# Designing a minibinder against a SnoaL-like domain-containing protein

Target, a SnoaL-like domain-containing protein from Eubacteriales: MLANITENKKITEMTVDEIMAERALYEEVIRNCTYKEPQEIADLFEAYTMLIWKHKQVGRVYDFYFDGLKEERDGGANLEGSDHVVWDTLRTLAQFPDLNVEFVDIHCVRDGDNYRFGQVVYNTACGKGGVGPNGPGKDLSFEPYEDLEMCECWIQFIDGKWRVGKEASIRSNDAYRRLLE

Starting binder: KKKKIVKLLVLLMRKARVLFSDLGNENFEFPFLPVSKKAFGDDITLEEAIEKVKSMSDEELEKRLDKIVK

Computed backbone of the complex, before any changes:
């Protein structure tokens, strides 16, 4: 995985030069992606995930996600449109500014002429006023946040470009769903 | 730490079977094909993966999913 190259430092512990070098690494992965092999898709997703979640470049959701995206989260929401992904990401980062994203596994397989990408991610934070069983801002101010996420994306060729057309995710910590209502 | 993550991944695979197969989802059949192929073999179908998650013990699932966790 690309993230194993960088020691997975938190962004708040990095110098400007380290931040710029890591961004350039991930930007090169995105620029050079040919979409011809499953491993390139896996590397692409790792790069996008790090640029969005670690480097806080939330607007990159619009680079790769189809405007008509179908989104499923924890079986509770069938959402349409990439704006929900952006809003949910912004809410998450606001609740967990120190969020650490650790890839347990990243894998991609062919799905006919398209791709299916899967990731297993271990998320941790010491959230202040985060989410818990009793709602946002109630339970997590004194407890570490911990969550395992399994996420799958359908990578489809739409309007001359490879995009995420569908995404499904489930999480081990029900408090995250409550954050997103 | 690894053993905890493997147990959580078993939980997620069972949650996925319930949410996307047992209860059904109009837009999403059982989605987690890449994880299933890694756990059960490249030739696995989604139907076969659902049956494996349903029939296997926690210990058997942990053994299959352990190789996914670095």
């Amino acid at each position: 995985m690309l993230a194993n190259i960088t020691e997975n430092k938190k962004i708040t512990e990095m110098t400007v030069d380290e931040i710029m070098a890591e961004r350039a690494l991930y930007e090169e992965v995105i620029r050079n992606c040919t979409y011809k092999e499953p491993q390139e898709i896996a590397d692409l997703f790792e790069a996008y995930t790090m640029l969005i979640w670690k480097h806080k470049q939330v607007g990159r959701v619009y680079d790769f996600y189809f405007d008509g995206l179908k989104e499923e989260r924890d079986g509770g929401a069938n959402l349409e449109g990439s704006d929900h992904v952006v809003w949910d990401t912004l809410r998450t980062l606001a609740q967990f500014p120190d969020l650490n994203v650790e890839f347990v596994d990243i894998h991609c397989v062919r799905d006919g002429d398209n791709y299916r990408f899967g990731q297993v991610v271990y998320n941790t934070a010491c959230g202040k006023g985060g989410v818990g069983p009793n709602g946002p801002g109630k339970d997590l101010s004194f407890e570490p946040y911990e969550d395992l996420e399994m996420c799958e994306c359908w990578i489809q060729f739409i309007d001359g470009k490879w995009r995420v057309g569908k995404e499904a995710s489930i999480r081990s910590n029900d408090a995250y769903r409550r954050l997103l209502e | 730490k690894k053993k905890k993550i493997v147990k959580l991944l078993v939980l997620l695979m069972r949650k996925a079977r319930v949410l996307f197969s047992d209860l059904g989802n109009e837009n999403f059949e059982f989605p987690f094909l890449p994880v299933s192929k890694k756990a059960f073999g490249d030739d696995i179908t989604l139907e076969e993966a659902i049956e494996k998650v349903k029939s296997m013990s926690d210990e058997e699932l942990e053994k299959r999913l352990d190789k996914i966790v670095k």

All structures and shifts in binding described here were computed, and none was checked by experiment.

## The second helix and the loop before it

The first candidate carried P34→M in the binder's second helix, where proline had rested against target H107, V109, R116, G118 and E152. It ranked higher and became the working design. Methionine touched only H107 of that group, but the binder shifted, and its N27 gained a hydrogen bond to target E72. The benefit may have come from this repositioning.

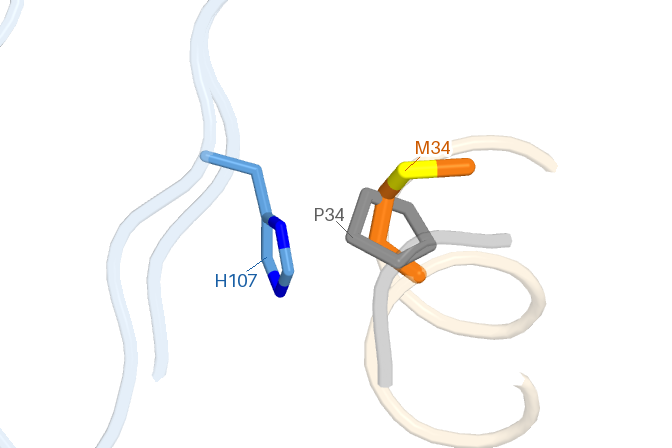
P34→M beside target H107, with the old binder laid onto the new pose, the old side chain gray, the new one orange and the target blue. Each close-up shows one of several predicted models, with close polar atoms joined by dashes; a bond that most other predictions lack is treated as absent in the text.

The next candidate combined N27→D with M34→A. Loop residue N27 had hydrogen-bonded to target E72 and K166, while M34 had touched target H107. The pair was predicted to impair binding greatly. A34 still reached H107, and D27 formed a salt bridge with K166, but its negative charge lay near E72, suggesting repulsion.

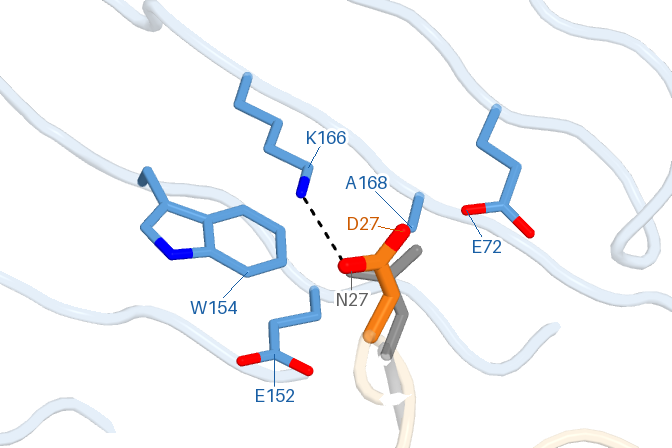
N27→D among target E72, W154, K166 and A168.

N27→D was then paired with A16→G, at a first-helix alanine that had grazed target M150 and I170. This ranked far lower than the working design. D27 again faced target E72, and flexible glycine may also have destabilized the helix.

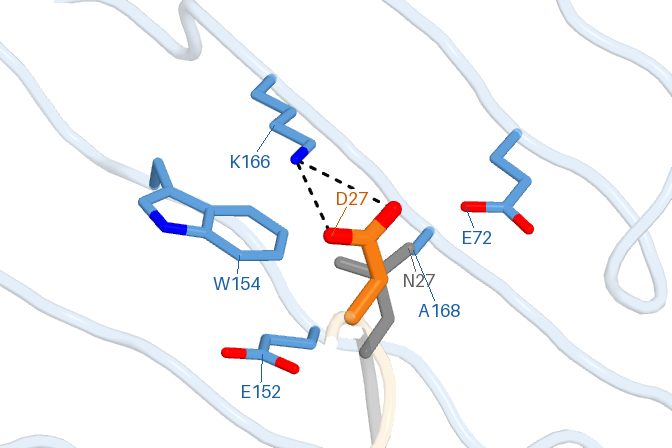
N27→D with target E72, E152, W154 and K166.

Another candidate joined N27→Y to P31→W, replacing the hydrogen-bonding asparagine and a proline that lay against target M150 and E152. It was inferior by the score. W31 reached target V120 and M150, while Y27 touched target E72 and K166 without hydrogen bonding. Losing those bonds may have mattered, though neither change was tested alone.

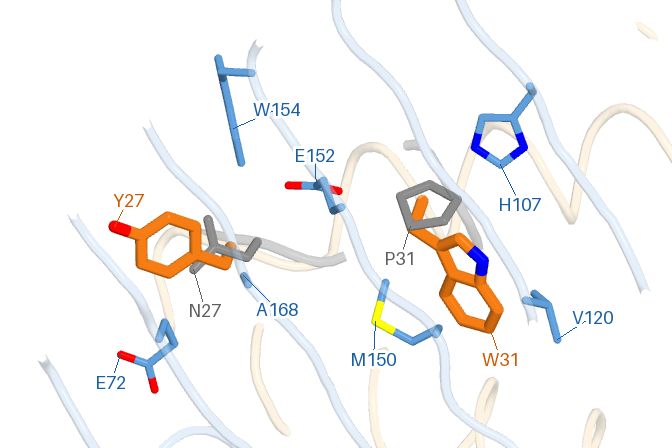
N27→Y and P31→W with target E72, V120, M150 and W154.

## Charged and polar contacts

K4→R altered a first-helix lysine that formed a salt bridge with target E146. The rank hardly moved, and the change was not kept. Arginine made the same bridge, so either positive side chain appeared adequate.

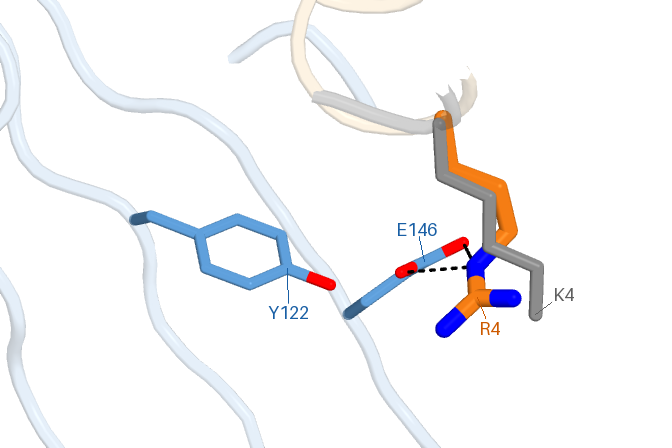
K4→R near target Y122 and E146.

K15→E and K38→E together reversed two charges that had paired with target D74 and D105, respectively. Predicted binding stayed about the same, and both lysines remained in the working design. E15 still touched target I170, while E38 met target H107 and sat near the like-charged D105. Both bridges were gone, suggesting that they contributed little, as is common where water competes for charged groups.

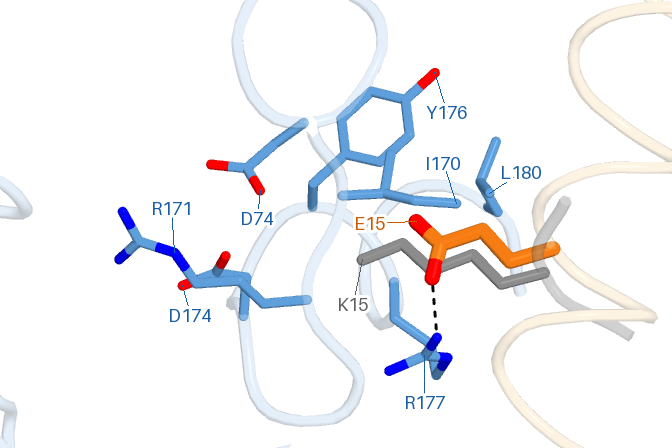
K15→E with target D74, I170 and R171.

L8→H replaced a first-helix leucine lying against target L148 and S172. The candidate was comparable by the score and was set aside. Histidine hydrogen-bonded to target E146 and S172, but binder K4 lost its bridge to E146, so gain and loss may have cancelled.

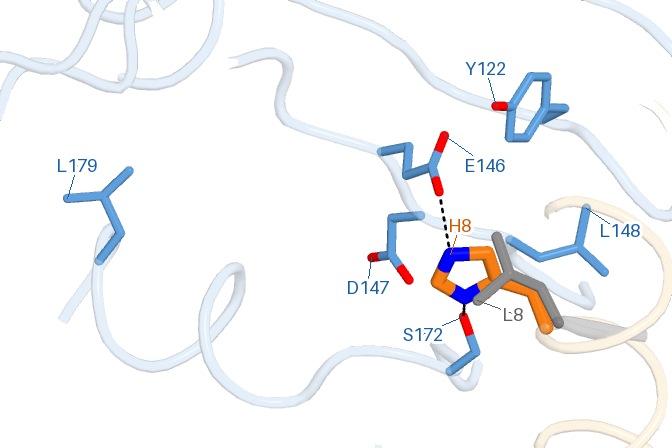
L8→H beside target E146, L148 and S172.

N27→D was next made alone, removing the amide that bonded to target E72 and K166. It ranked lower. The new salt bridge to K166 apparently could not offset a lost hydrogen bond and repulsion at E72. Because the earlier pairs containing D27 had fallen further, M34→A and A16→G probably carried costs of their own.

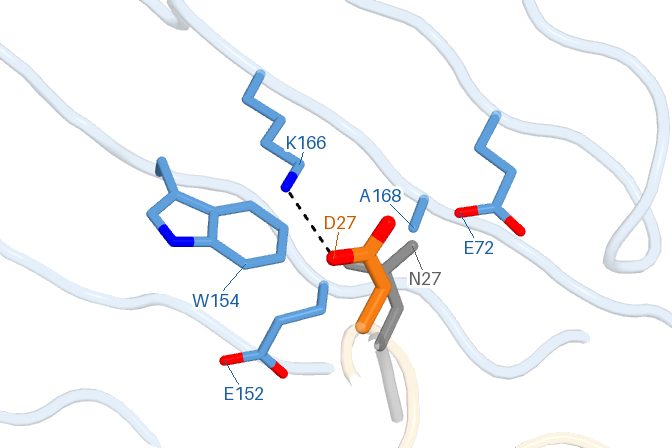
N27→D near target E72, K166 and A168.

## Side chains along the target's strands

L8→G came with V69→Y. L8 had leaned on target L148 and S172, and V69, near the binder's end, had brushed target V104. The candidate ranked about level and was not adopted. Glycine gave up most of leucine's contact, while tyrosine lay against V104 and hydrogen-bonded to target D105. The effects may have balanced, or both may have been small.

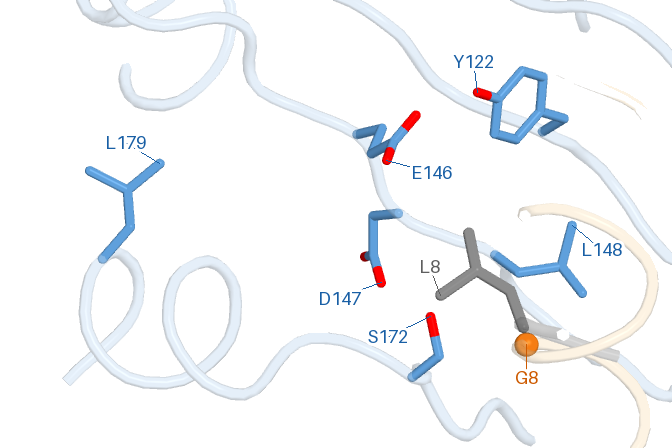
L8→G with target Y122, L148 and S172.

F30→Y added a hydroxyl to a second-helix ring nestled against target H107, V109, R116, F117 and G118. Predicted binding was essentially unchanged, so phenylalanine stayed. Tyrosine kept the same neighbors and gained no hydrogen bond, suggesting that the shared ring was what mattered.

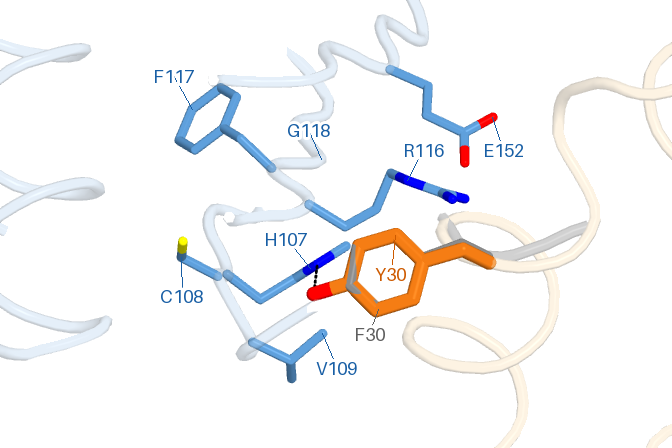
F30→Y among target H107, V109, R116 and F117.

L8→W and F28→K were tried together. L8 had contacted target L148 and S172, while loop residue F28 had covered target M150, A168, S169 and I170 and bonded through its backbone to target E152. The result was far inferior by the score. Tryptophan spread onto target Y122, E146 and D147, but lysine scarcely reached the target, and binder N25 and N27 lost their bonds to target E72. Removing the loop's hydrophobic anchor was a plausible cause, although it was not isolated.

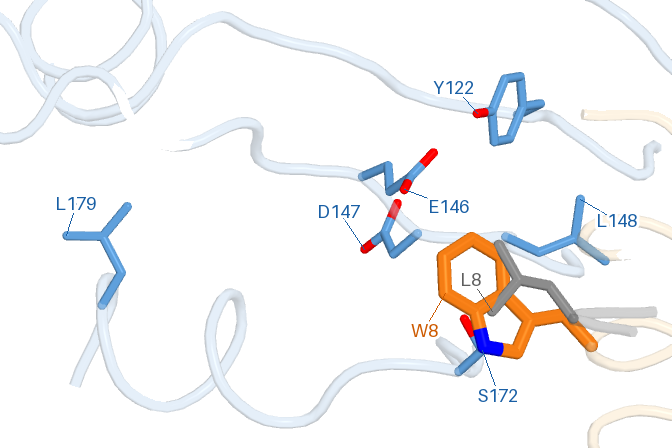
L8→W beside target Y122, E146, D147 and L148.

E29→Y changed a second-helix residue with no consistent target contact. It ranked about the same and was dropped. Tyrosine only skimmed target R116, probably too lightly to matter.

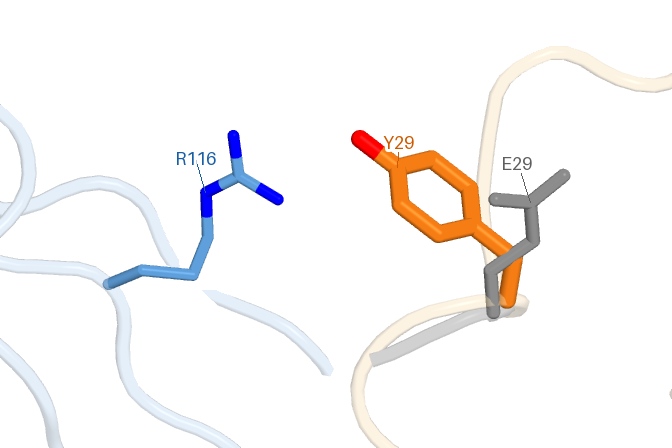
E29→Y near target R116.

N27→D returned alongside K38→R, altering the partners of target E72 and K166 and of target D105, respectively. The combination was predicted to impair binding. Arginine preserved the D105 bridge and added a hydrogen bond to the backbone of target I106, but this apparently did not make up for placing D27 beside E72.

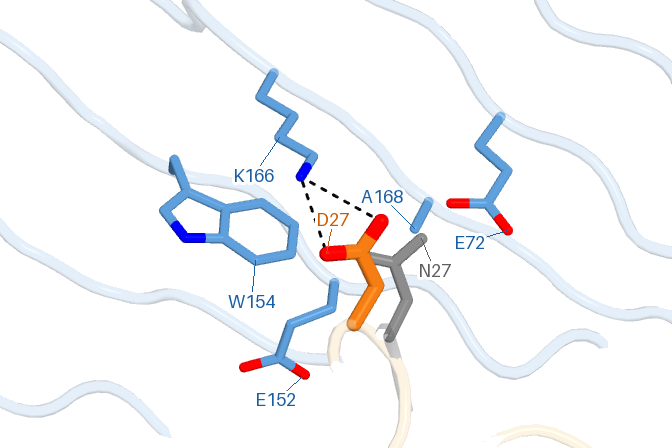
N27→D beside target E72, W154 and K166.

## The contact faces of the first and second helices

K15→I was combined with P31→M. K15 had bridged to target D74, touched target I170 and bonded to the backbone of target R171, while P31 had met target M150 and E152. The candidate was superior by the score, and both changes joined M34 in the working design. I15 lost the polar contacts but lay against I170 and the target's helical Y176 and L180. M31 extended to target H107, G118 and Q119 and made a backbone hydrogen bond to E152. Broader hydrophobic contact at either site could explain the gain, though bulk at position 31 was no guarantee, as the W31 candidate had shown.

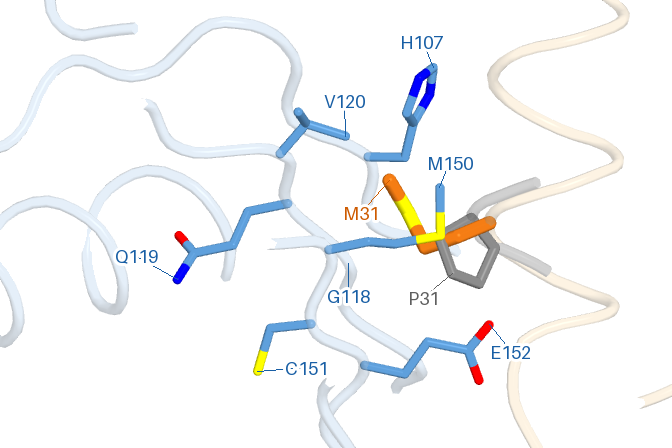
P31→M among target H107, G118, Q119, M150 and E152.

L12→A and M34→I followed. L12 had spanned target L148, E149, M150, I170, R171 and S172, and M34 had touched target H107. The pair ranked far below the new working design. Alanine barely reached L148, M150 and I170. Isoleucine retained H107, but binder F30 and M31 lost it. A gap left at position 12 was a likely cost, perhaps compounded by the disturbance around H107.

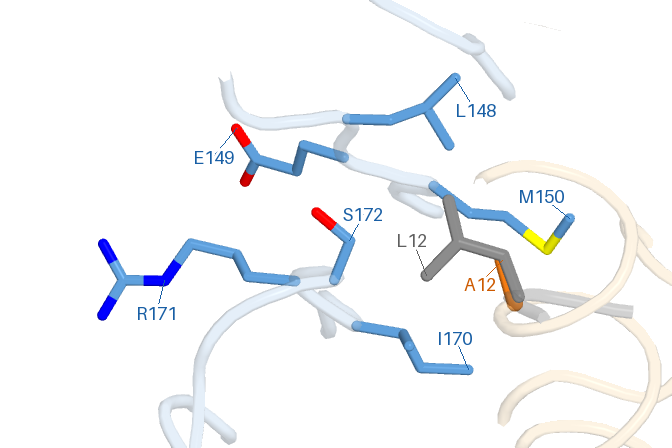
L12→A facing target L148, M150 and I170.

L9→F was paired with F30→E. L9 had rested on target V120 and L148, and F30 on target H107, V109, R116, F117 and E152. The changes were predicted to impair binding severely. F9 added target V104 and M150, whereas E30 kept only R116 and E152 and lost a backbone hydrogen bond to the latter. Exchanging a well-seated ring for an acid probably hurt, though crowding by F9 could not be excluded.

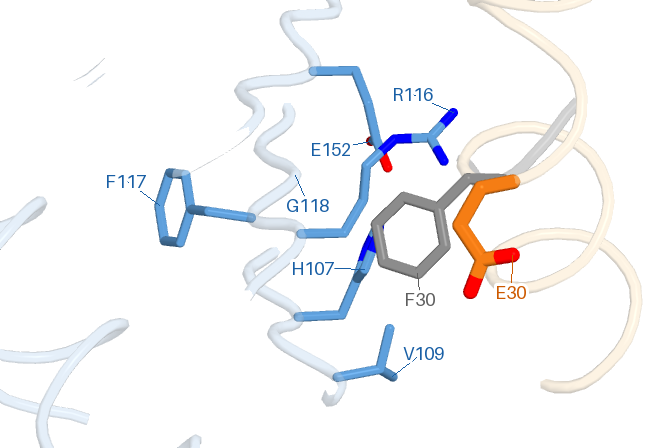
F30→E with target H107, V109, R116 and E152.

## What this target wants from a binder

The best design carried K15→I, P31→M and P34→M. It ranked far higher than the start, and its interface was predicted with confidence.

Final binder: KKKKIVKLLVLLMRIARVLFSDLGNENFEFMFLMVSKKAFGDDITLEEAIEKVKSMSDEELEKRLDKIVK

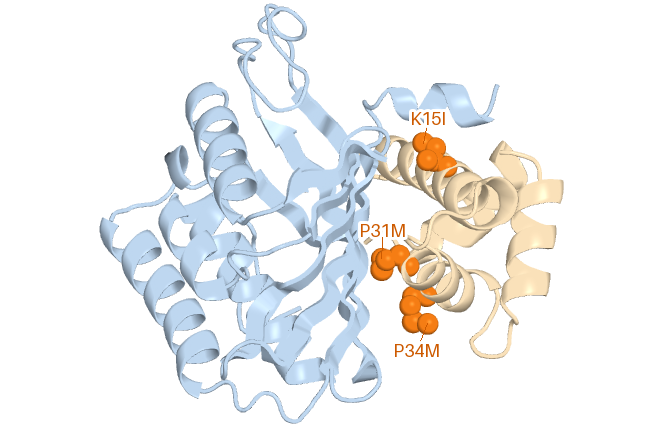
The whole final complex, with the target pale blue, the binder pale orange and side chains that differ from the start as orange spheres.

The predictions favored broad hydrophobic coverage of the target's strands. In the binder, this meant leucine at 12 and phenylalanine at 28 against target M150 and I170, an aromatic ring at 30 beside target V109 and R116, and methionines at 31 and 34 near target H107. Isoleucine at 15 extended that surface to a target helix. Much of this evidence came from paired changes, so individual contributions remained uncertain.

At binder position 27, the predictions favored asparagine, a neutral hydrogen-bond partner for target E72. Binder positions 4, 8, 29, 38 and 69 appeared more tolerant, and extra contacts there brought no clear gain. The predictions argued against an acid at 27 and, less directly, against charged replacements for the rings at 28 and 30 or smaller side chains at 12, 16 and 34.